# Minibinder mutations against a putative endolysin

The target is a putative endolysin.

Target sequence: MKVNKLIVHCSATREGQHIDVDTIRSWHVDGRGWKDIGYHYIIYLDGTIHKGRQDNVPGAHCKKYNKSSLGICYIGGVESERGADGKWIAKDTRTPEQKTSLEHLLFTLKAMHPDAIVHGHRDFAAKACPSFDATEEYCYISEIKYEKNN

Starting binder: DSDSDDEEEERALFALGQELMDVLLRNGGNKRALRAGWREIFRRYAAQHPRLAKYFEKFAERILQ

The two are predicted to dock like this:
């Protein structure tokens, strides 16, 4: 699989709520009938990084782009309480450990896929996911170029 | 000639990324162990492929301090 996008997601779960890979896999396999969890990497609240699908297998995380992208999901993305209108409120809930791990993971994946650009899911869908501007925050990783010669 | 060199460096860059990933997956959340492992990997690859050092300059300034 040729990777040209690294797409950041959140689980859209409440700030501070722990969700593990097996739970997300159940949502996707048992709940949606998919073959496996849709993401390639999941970042827990403590910053530990867990594999979903193997990198050479297309994900199920971003319509139209699953065959050319890796999906990275941090746990969180909404406030702990609903708003007065009963709706969940998008929030950048990344812990310091998650911010560190996400940056490190994206840099590592950029090394493996030098042409890849970092995006947030909201670049391609009408939603708040990943509850922060990942495209802007990681543009310095996207801009890293391997200079061939001179 | 330059196409062959480019292919070798692309393979080296991918291999570098794999080594970084192995350390990251083992040491996520442990900045000291991660930094130590990554610094040694960067040192080895920069010695063999000086252009890879340029590739990491922005990132290295932020994470290997």
């Amino acid at each position: 699989m040729k990777v040209n996008k690294l797409i950041v997601h959140c689980s859209a779960t409440r700030e501070g709520q722990h969700i593990d890979v097996d739970t997300i896999r159940s949502w996707h396999v048992d709940g949606r009938g998919w073959k496996d969890i849709g993401y390639h990497y999941i970042i827990y609240l403590d910053g530990t990084i867990h594999k979903g699908r193997q990198d050479n297998v297309p994900g199920a995380h971003c319509k139209k782009y699953n065959k050319s992208s890796l999906g990275i999901c941090y746990i969180g993305g909404v406030e702990s309480e609903r708003g007065a209108d009963g709706k969940w409120i998008a929030k950048d809930t990344r812990t310091p450990e998650q911010k560190t791990s996400l940056e490190h993971l994206l840099f590592t994946l950029k090394a493996m896929h030098p042409d890849a650009i970092v995006h947030g899911h909201r670049d391609f869908a009408a939603k708040a996911c990943p509850s922060f501007d990942a495209t802007e925050e990681y543009c310095y990783i996207s801009e890293i170029k391997y200079e061939k010669n001179n | 000639d330059s196409d062959s060199d480019d292919e070798e460096e692309e393979r080296a860059l991918f291999a570098l990324g794999q080594e970084l990933m192995d350390v990251l997956l083992r040491n996520g959340g442990n900045k000291r162990a991660l930094r130590a492992g990554w610094r040694e990997i960067f040192r080895r690859y920069a010695a063999q492929h000086p252009r890879l050092a340029k590739y990491f300059e922005k990132f290295a300034e932020r994470i290997l301090q």

All structures and outcomes here are computer predictions of binding, not measurements.

## Round 1: F14A and R51K

F14A with R51K was predicted to be highly damaging. The binder's F14, in helix 1, had rested against the target's M112, which alanine did not reach. Binder loop position 51 grazed the target's N149 with either side chain, so removing the aromatic ring seemed the likelier cause.

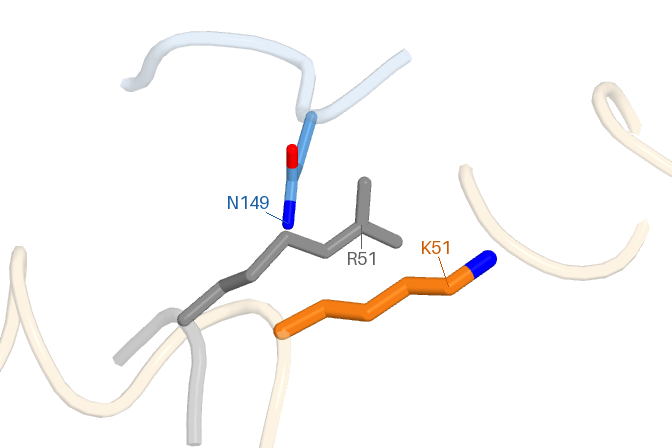
R51K near the target's N149, with the old binder overlaid on the new pose, the old side chain gray, the new one orange and target residues blue. Here and below, any dashes link polar atoms that lie close in one sampled model; some don't hold up in repeat predictions, and the text doesn't count them.

## Round 2: F14V and F59I

Combining F14V and F59I was predicted to be damaging relative to the start. Valine also lost the target's M112, while binder position 59, in helix 3, moved from the target's F107 to I144. New contacts from the binder's Y55 and K58 apparently did not compensate.

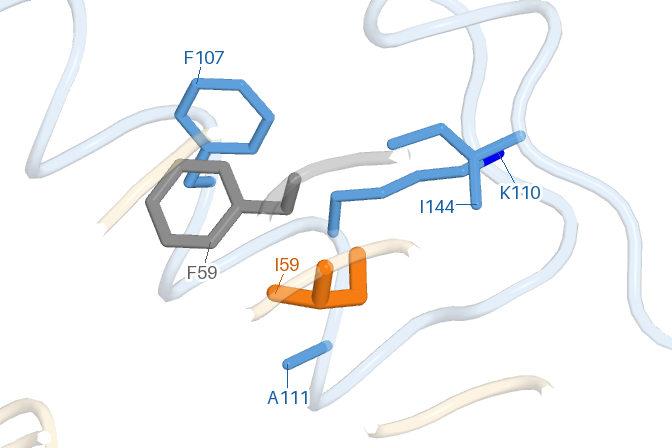
F59I with the target's F107, K110, A111 and I144, the old binder overlaid on the new pose.

## Round 3: F14Y, L20K and I63K

The prediction for F14Y, L20K and I63K was damaging. Tyrosine preserved the contact with the target's M112. Lysine at binder position 20 kept the target's T108 but lost F107, and lysine at 63 lost the target's H104. Placing charges against this largely nonpolar helix face may have been costly.

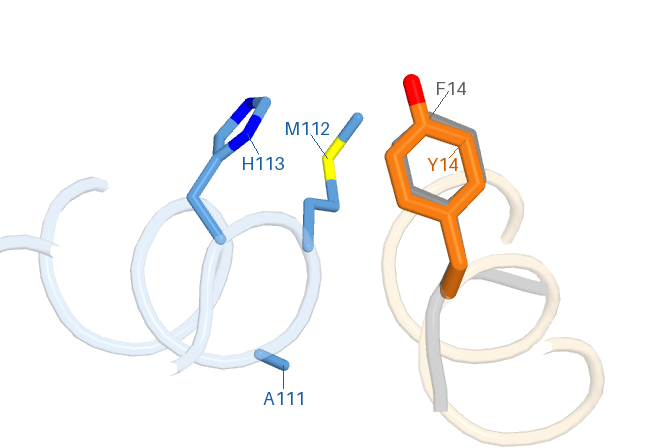
F14Y beside the target's A111, M112 and H113.

## Round 4: G29L and W38H

G29L and W38H together were predicted to be severely damaging. Leucine in the binder's first loop reached the target's G47 and E97, but histidine in helix 2 lost tryptophan's hold on the target's H104 and F107. The smaller ring may have left a gap, and replacing glycine may have strained the turn.

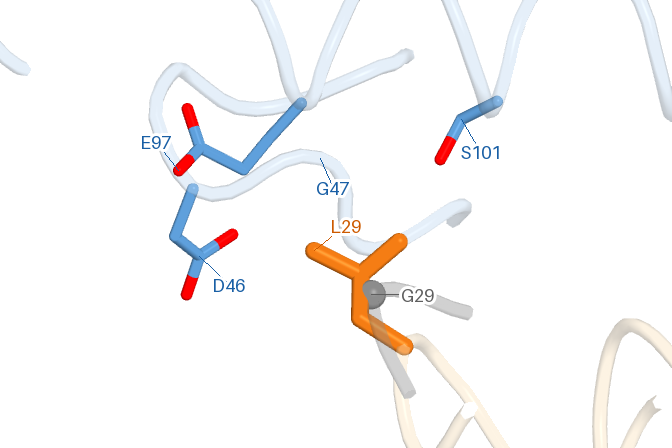
G29L among the target's D46, G47, E97 and S101.

## Round 5: L20E, F56W and R62F

L20E, F56W and R62F were predicted to be highly damaging, and the complex could not be modelled reliably. The binder's L20 had lain against the target's F107 and T108, and its R62 against the target's Y140, while F56 had no lasting contact. Burying glutamate in place of leucine was one plausible cause.

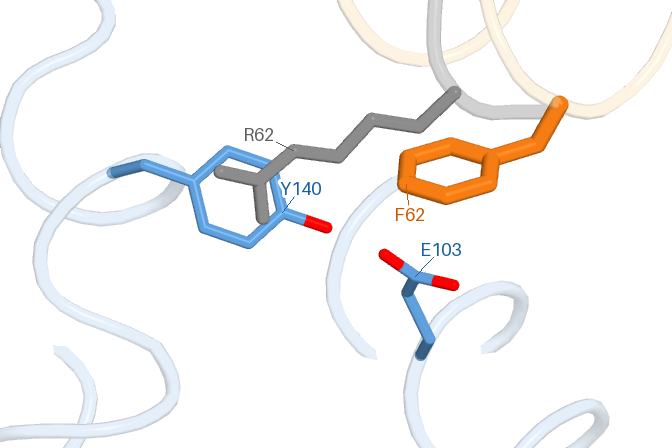
R62F near the target's E103 and Y140, with the variant overlaid on the earlier pose.

## Round 6: F14Y, L24A and K58Q

F14Y, L24A and K58Q were predicted to be advantageous, and this variant became the current lead. In helix 1, L24 had pressed against the target's I49, H104 and L105, whereas alanine only brushed I49 and T108. The binder's Q58 met the target's I144 and hydrogen-bonded to the K145 backbone. Its Y14 had no stable contact, so touching the target's M112 was evidently dispensable here.

The binder's G29 backbone also gained a hydrogen bond to the target's S101. A smaller residue at 24 may have let that loop settle closer, although no mutation was isolated.

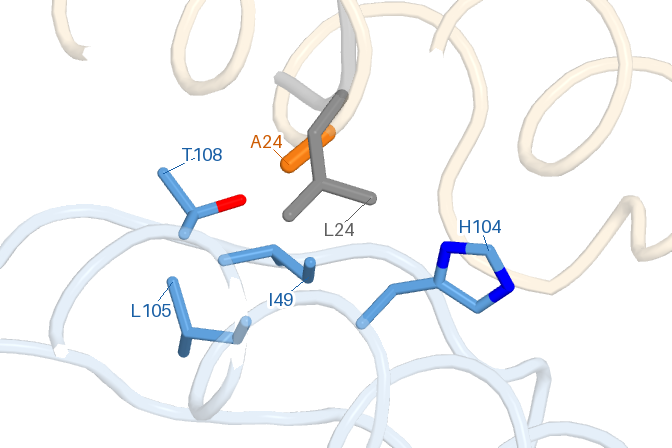
L24A facing the target's I49, H104, L105 and T108.

## Round 7: E9V, W38Y and F59A

Adding E9V, W38Y and F59A was predicted to be advantageous, and the current lead took on all three. Valine in helix 1 replaced a hydrogen bond to the target's Y146 with nonpolar contact, while the binder's E10 picked up a hydrogen bond to that tyrosine. The binder's Y38 stayed against the target's H104 and hydrogen-bonded to its backbone and to T108, suggesting that a ring with a polar tip suited this site. Alanine at 59 kept only the target's F107, giving up K110, A111 and I144.

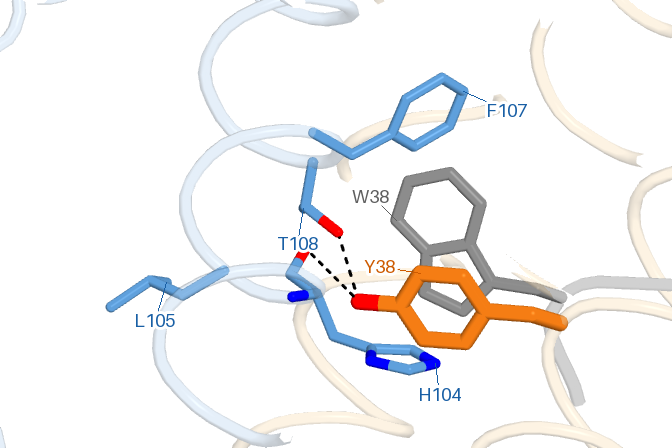
W38Y beside the target's H104, L105, F107 and T108.

## Round 8: G28A, I41T and Y55F

Against the current lead, G28A, I41T and Y55F were predicted to be damaging. Alanine touched the target's T48 and I49, but the binder's neighbouring G29 lost its backbone hydrogen bond to the target's G47, so even a methyl group may have displaced the loop. Binder position 41 remained without a lasting contact, and F55 retained the target's F107, A111 and I144.

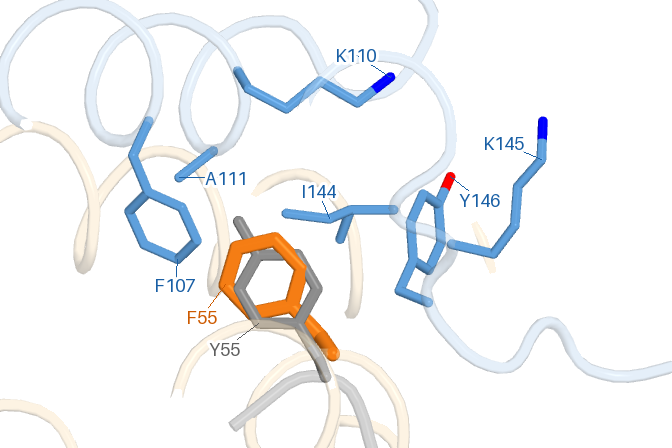
Y55F with the target's F107, K110, A111 and I144 to Y146.

## Round 9: L13Q, K31R and L34M

A damaging effect was predicted for L13Q, K31R and L34M. Glutamine in helix 1 kept the target's Y146 but lost P114, perhaps being too polar for that patch. In helix 2, arginine stayed on the target's T100, and methionine reached S101 as well as H104. The binder's G29 lost its hydrogen bond to the target's S101, and its Y55 left the target's F107 and A111.

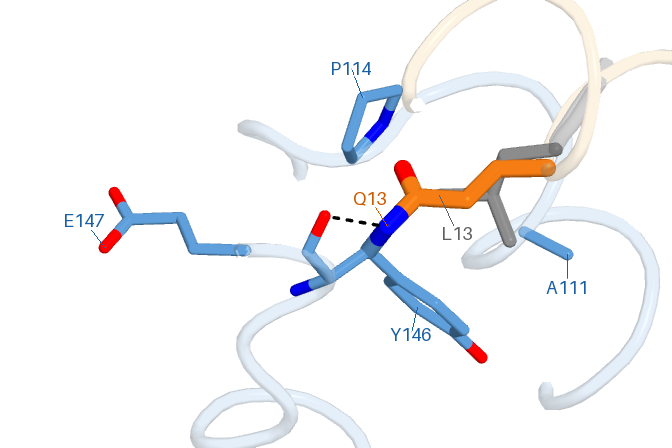
L13Q near the target's A111, P114, Y146 and E147.

## Round 10: L13A and M21Y

L13A paired with M21Y was predicted to be severely damaging, leaving no trustworthy binding arrangement. The binder's L13 had covered the target's P114 and Y146, and its M21 had nestled among the target's Y41, L105, T108 and L109. Alanine may have underfilled one site while a rigid tyrosine crowded the other.

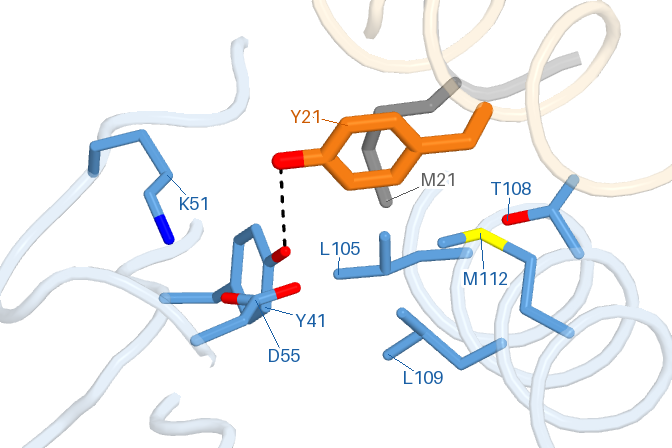
M21Y among the target's Y41, K51, L105, T108, L109 and M112.

## Round 11: E10Q, L13V and K31R

E10Q, L13V and K31R were predicted to be tolerated, with no real change, and were not carried forward. Glutamine lost the hydrogen bond to the target's Y146. Valine kept Y146 and exchanged the target's P114 for A111, while arginine again lay on T100. K31R thus looked an unlikely sole cause of the decline in round 9.

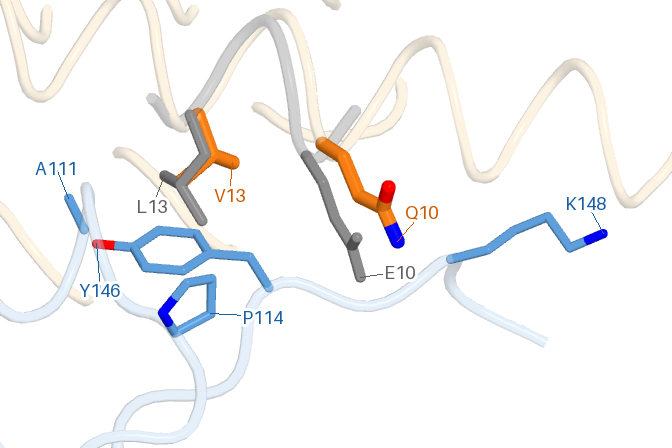
L13V and E10Q with the target's A111, P114, Y146 and K148.

## Round 12: K31A and I63N

K31A and I63N were predicted to be advantageous and entered the current lead. Both reduced direct contact: alanine only skimmed the target's T100, and asparagine, near the binder's C-terminus, left the target's F107 and barely reached H104. Elsewhere, the binder's R51 gained a backbone hydrogen bond and close contact with the target's E147, and its Y55 reached the target's K145. The binder may have reseated slightly, but the mutated residues' own contacts did not explain the gain.

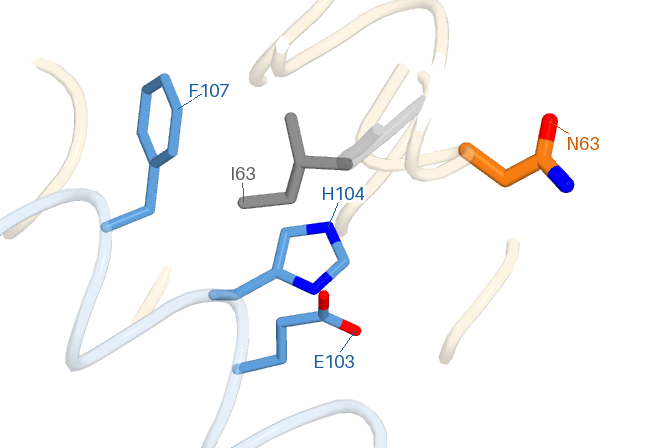
I63N near the target's E103, H104 and F107.

## Round 13: M21L and Y55F

The pair M21L and Y55F was predicted to be tolerated, and the current lead stayed as it was. Leucine held the target's Y41 and T108 and traded L105 and L109 for M112. Phenylalanine kept all of tyrosine's partners and added the target's K110, suggesting that the ring mattered more than the hydroxyl.

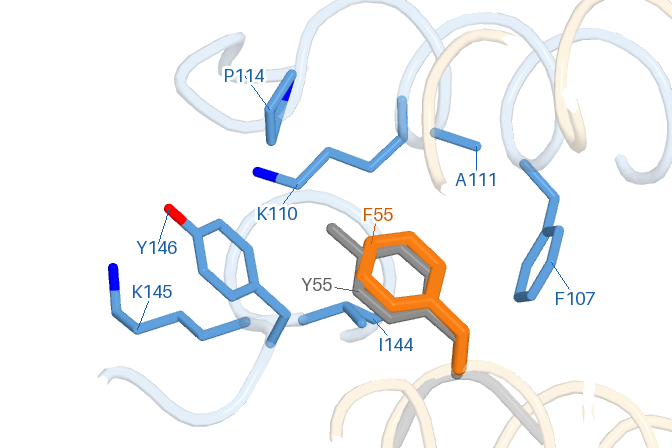
Y55F against the target's F107, K110, A111, P114 and I144 to Y146.

## Round 14: D6I, G28Y and Q58V

For D6I, G28Y and Q58V the prediction was highly damaging, with no dependable model of the complex. The binder's D6 had only skirted the target's Y146, K148 and N149, and its Q58 had leaned on the target's Y140 and I144. Its G28 had sat close to the target's G47 to I49, where a tyrosine probably lacked room.

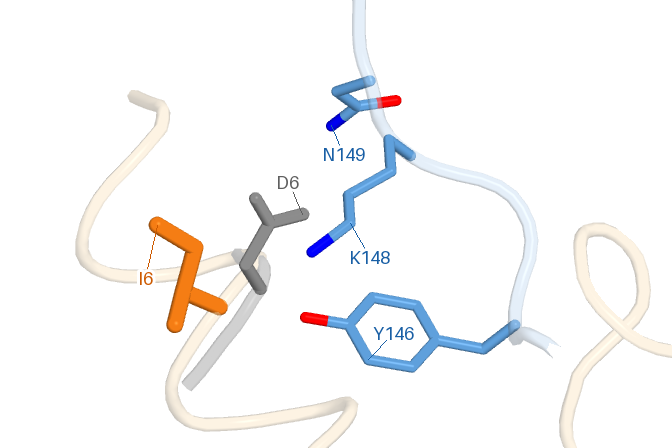
D6I near the target's Y146, K148 and N149, with the variant overlaid on the earlier pose.

## Round 15: Y55F and A60P

Y55F with A60P was predicted to be damaging. Phenylalanine lost the target's K145 and Y146, and the binder's L64 lost its backbone hydrogen bond to the target's H104. Binder position 60 had no lasting contact before or after. Since Y55F had been tolerated in round 13, proline distorting helix 3 was the likelier explanation.

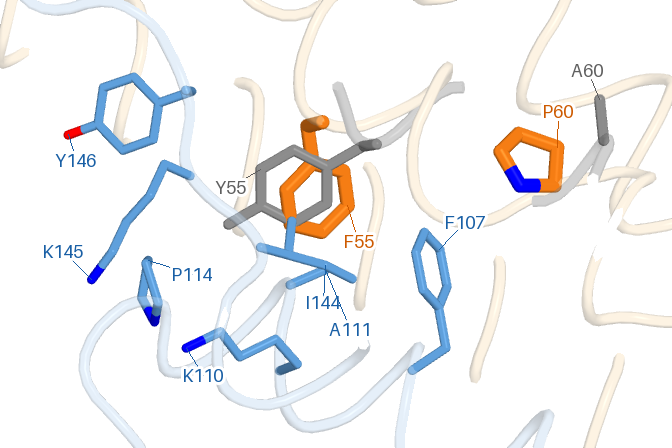
Y55F and A60P, shown with the target's F107, K110, A111, P114 and I144 to Y146.

## Round 16: A24L, G28S and L34R

A24L, G28S and L34R were predicted to be strongly damaging. Leucine regained the target's I49, H104 and L105, serine hydrogen-bonded to the target's I49 backbone, and arginine hydrogen-bonded to H104. Yet the binder's G29 lost its hydrogen bonds to the target's G47 and S101. The added bulk may have pushed the loop off its seat, outweighing the new contacts.

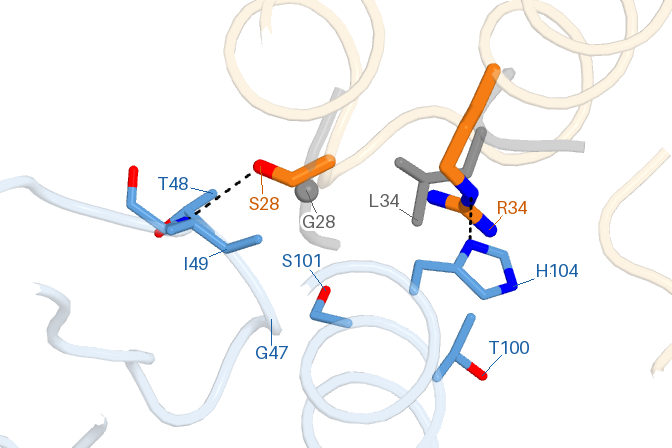
G28S and L34R with the target's G47 to I49, T100, S101 and H104.

## Round 17: L13V, R35W and L64A

Together, L13V, R35W and L64A were predicted to be highly damaging. Valine exchanged the target's P114 for Y146. Tryptophan spread over the target's T100, E103, H104 and F107, much of which the binder's L64 had covered, and alanine at 64 lost hold entirely. The binder's Y38 also lost its hydrogen bonds, and its F42 left the target's F107. With L13V tolerated earlier, the other two mutations were the likelier culprits.

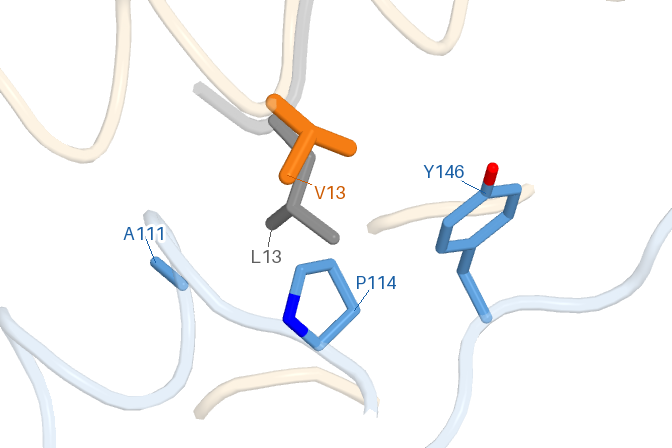
L13V beside the target's A111, P114 and Y146.

## Round 18: E10P, L13F and R51F

The combination of E10P, L13F and R51F was predicted to be damaging. Proline lost the target's Y146 and may have bent helix 1. F13 touched the target's A111 and Y146 but not P114. In the binder's second loop, F51 lost arginine's hydrogen bonds to the target's E147 backbone, plausibly loosening that edge.

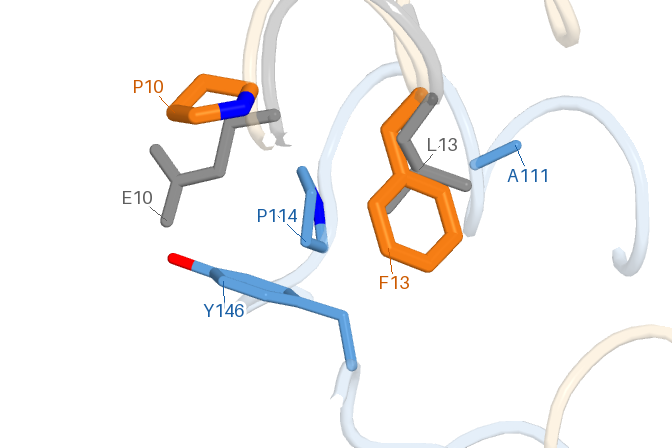
L13F and E10P near the target's A111, P114 and Y146.

## Round 19: D6N, K54F and Y55F

D6N, K54F and Y55F were predicted to be tolerated and were not adopted. Asparagine met the target's K148 and hydrogen-bonded to the N149 backbone. In helix 3, F54 covered the target's I144 to Y146, while F55 gave up K145 and Y146. The binder's R51 lost part of its hold on the target's E147, so gains and losses may have cancelled.

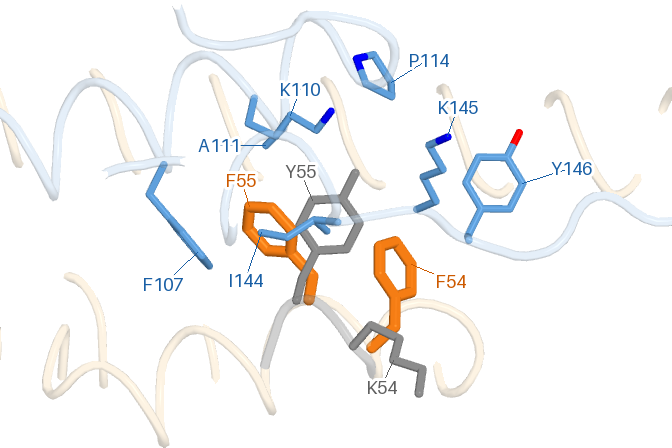
Y55F and K54F with the target's F107, K110, A111, P114 and I144 to Y146.

## The final design

The best design was the round 12 variant, carrying E9V, F14Y, L24A, K31A, W38Y, K58Q, F59A and I63N. It was predicted to bind far better than the start, with a confidently modelled interface.

Final binder: DSDSDDEEVERALYALGQELMDVALRNGGNARALRAGYREIFRRYAAQHPRLAKYFEQAAERNLQ

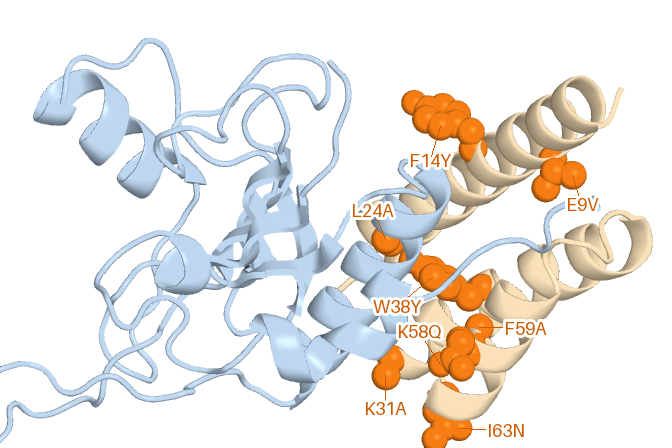
The final complex, with the target pale blue, the binder pale orange and side chains that differ from the start as orange spheres.

## What this target wants

The predictions favored mostly nonpolar cover for the target's helix from H104 to M112 and the adjoining P114. On the binder, that meant leucine or valine at 13, an aromatic at 14, methionine or leucine at 21, leucines at 20, 34 and 64, and phenylalanine at 42. Tyrosine at 38 added hydrogen bonds to the target's H104 backbone and T108. An aromatic at binder position 55 bridged the target's F107, A111 and I144, with phenylalanine tolerated in some combinations.

At one edge, the models favored alanine at binder position 24 and glycines at 28 and 29, with the loop backbone bonded to the target's G47 and S101. At the other, the binder's V9 and E10 met the target's Y146, its R51 held the target's E147 backbone, and its Q58 lay against the target's Y140 and I144. The binder's R62 formed a salt bridge with the target's E103.

The predictions disfavored variants with side chains added at binder positions 28 or 29, charge at 20, small residues at 14 or 64, histidine at 38, tyrosine at 21, or proline within a helix. Because mutations always came in groups, these preferences remain inferences. Extra contacts did not reliably help, and every predicted improvement included a change to alanine, at 24, 59 or 31.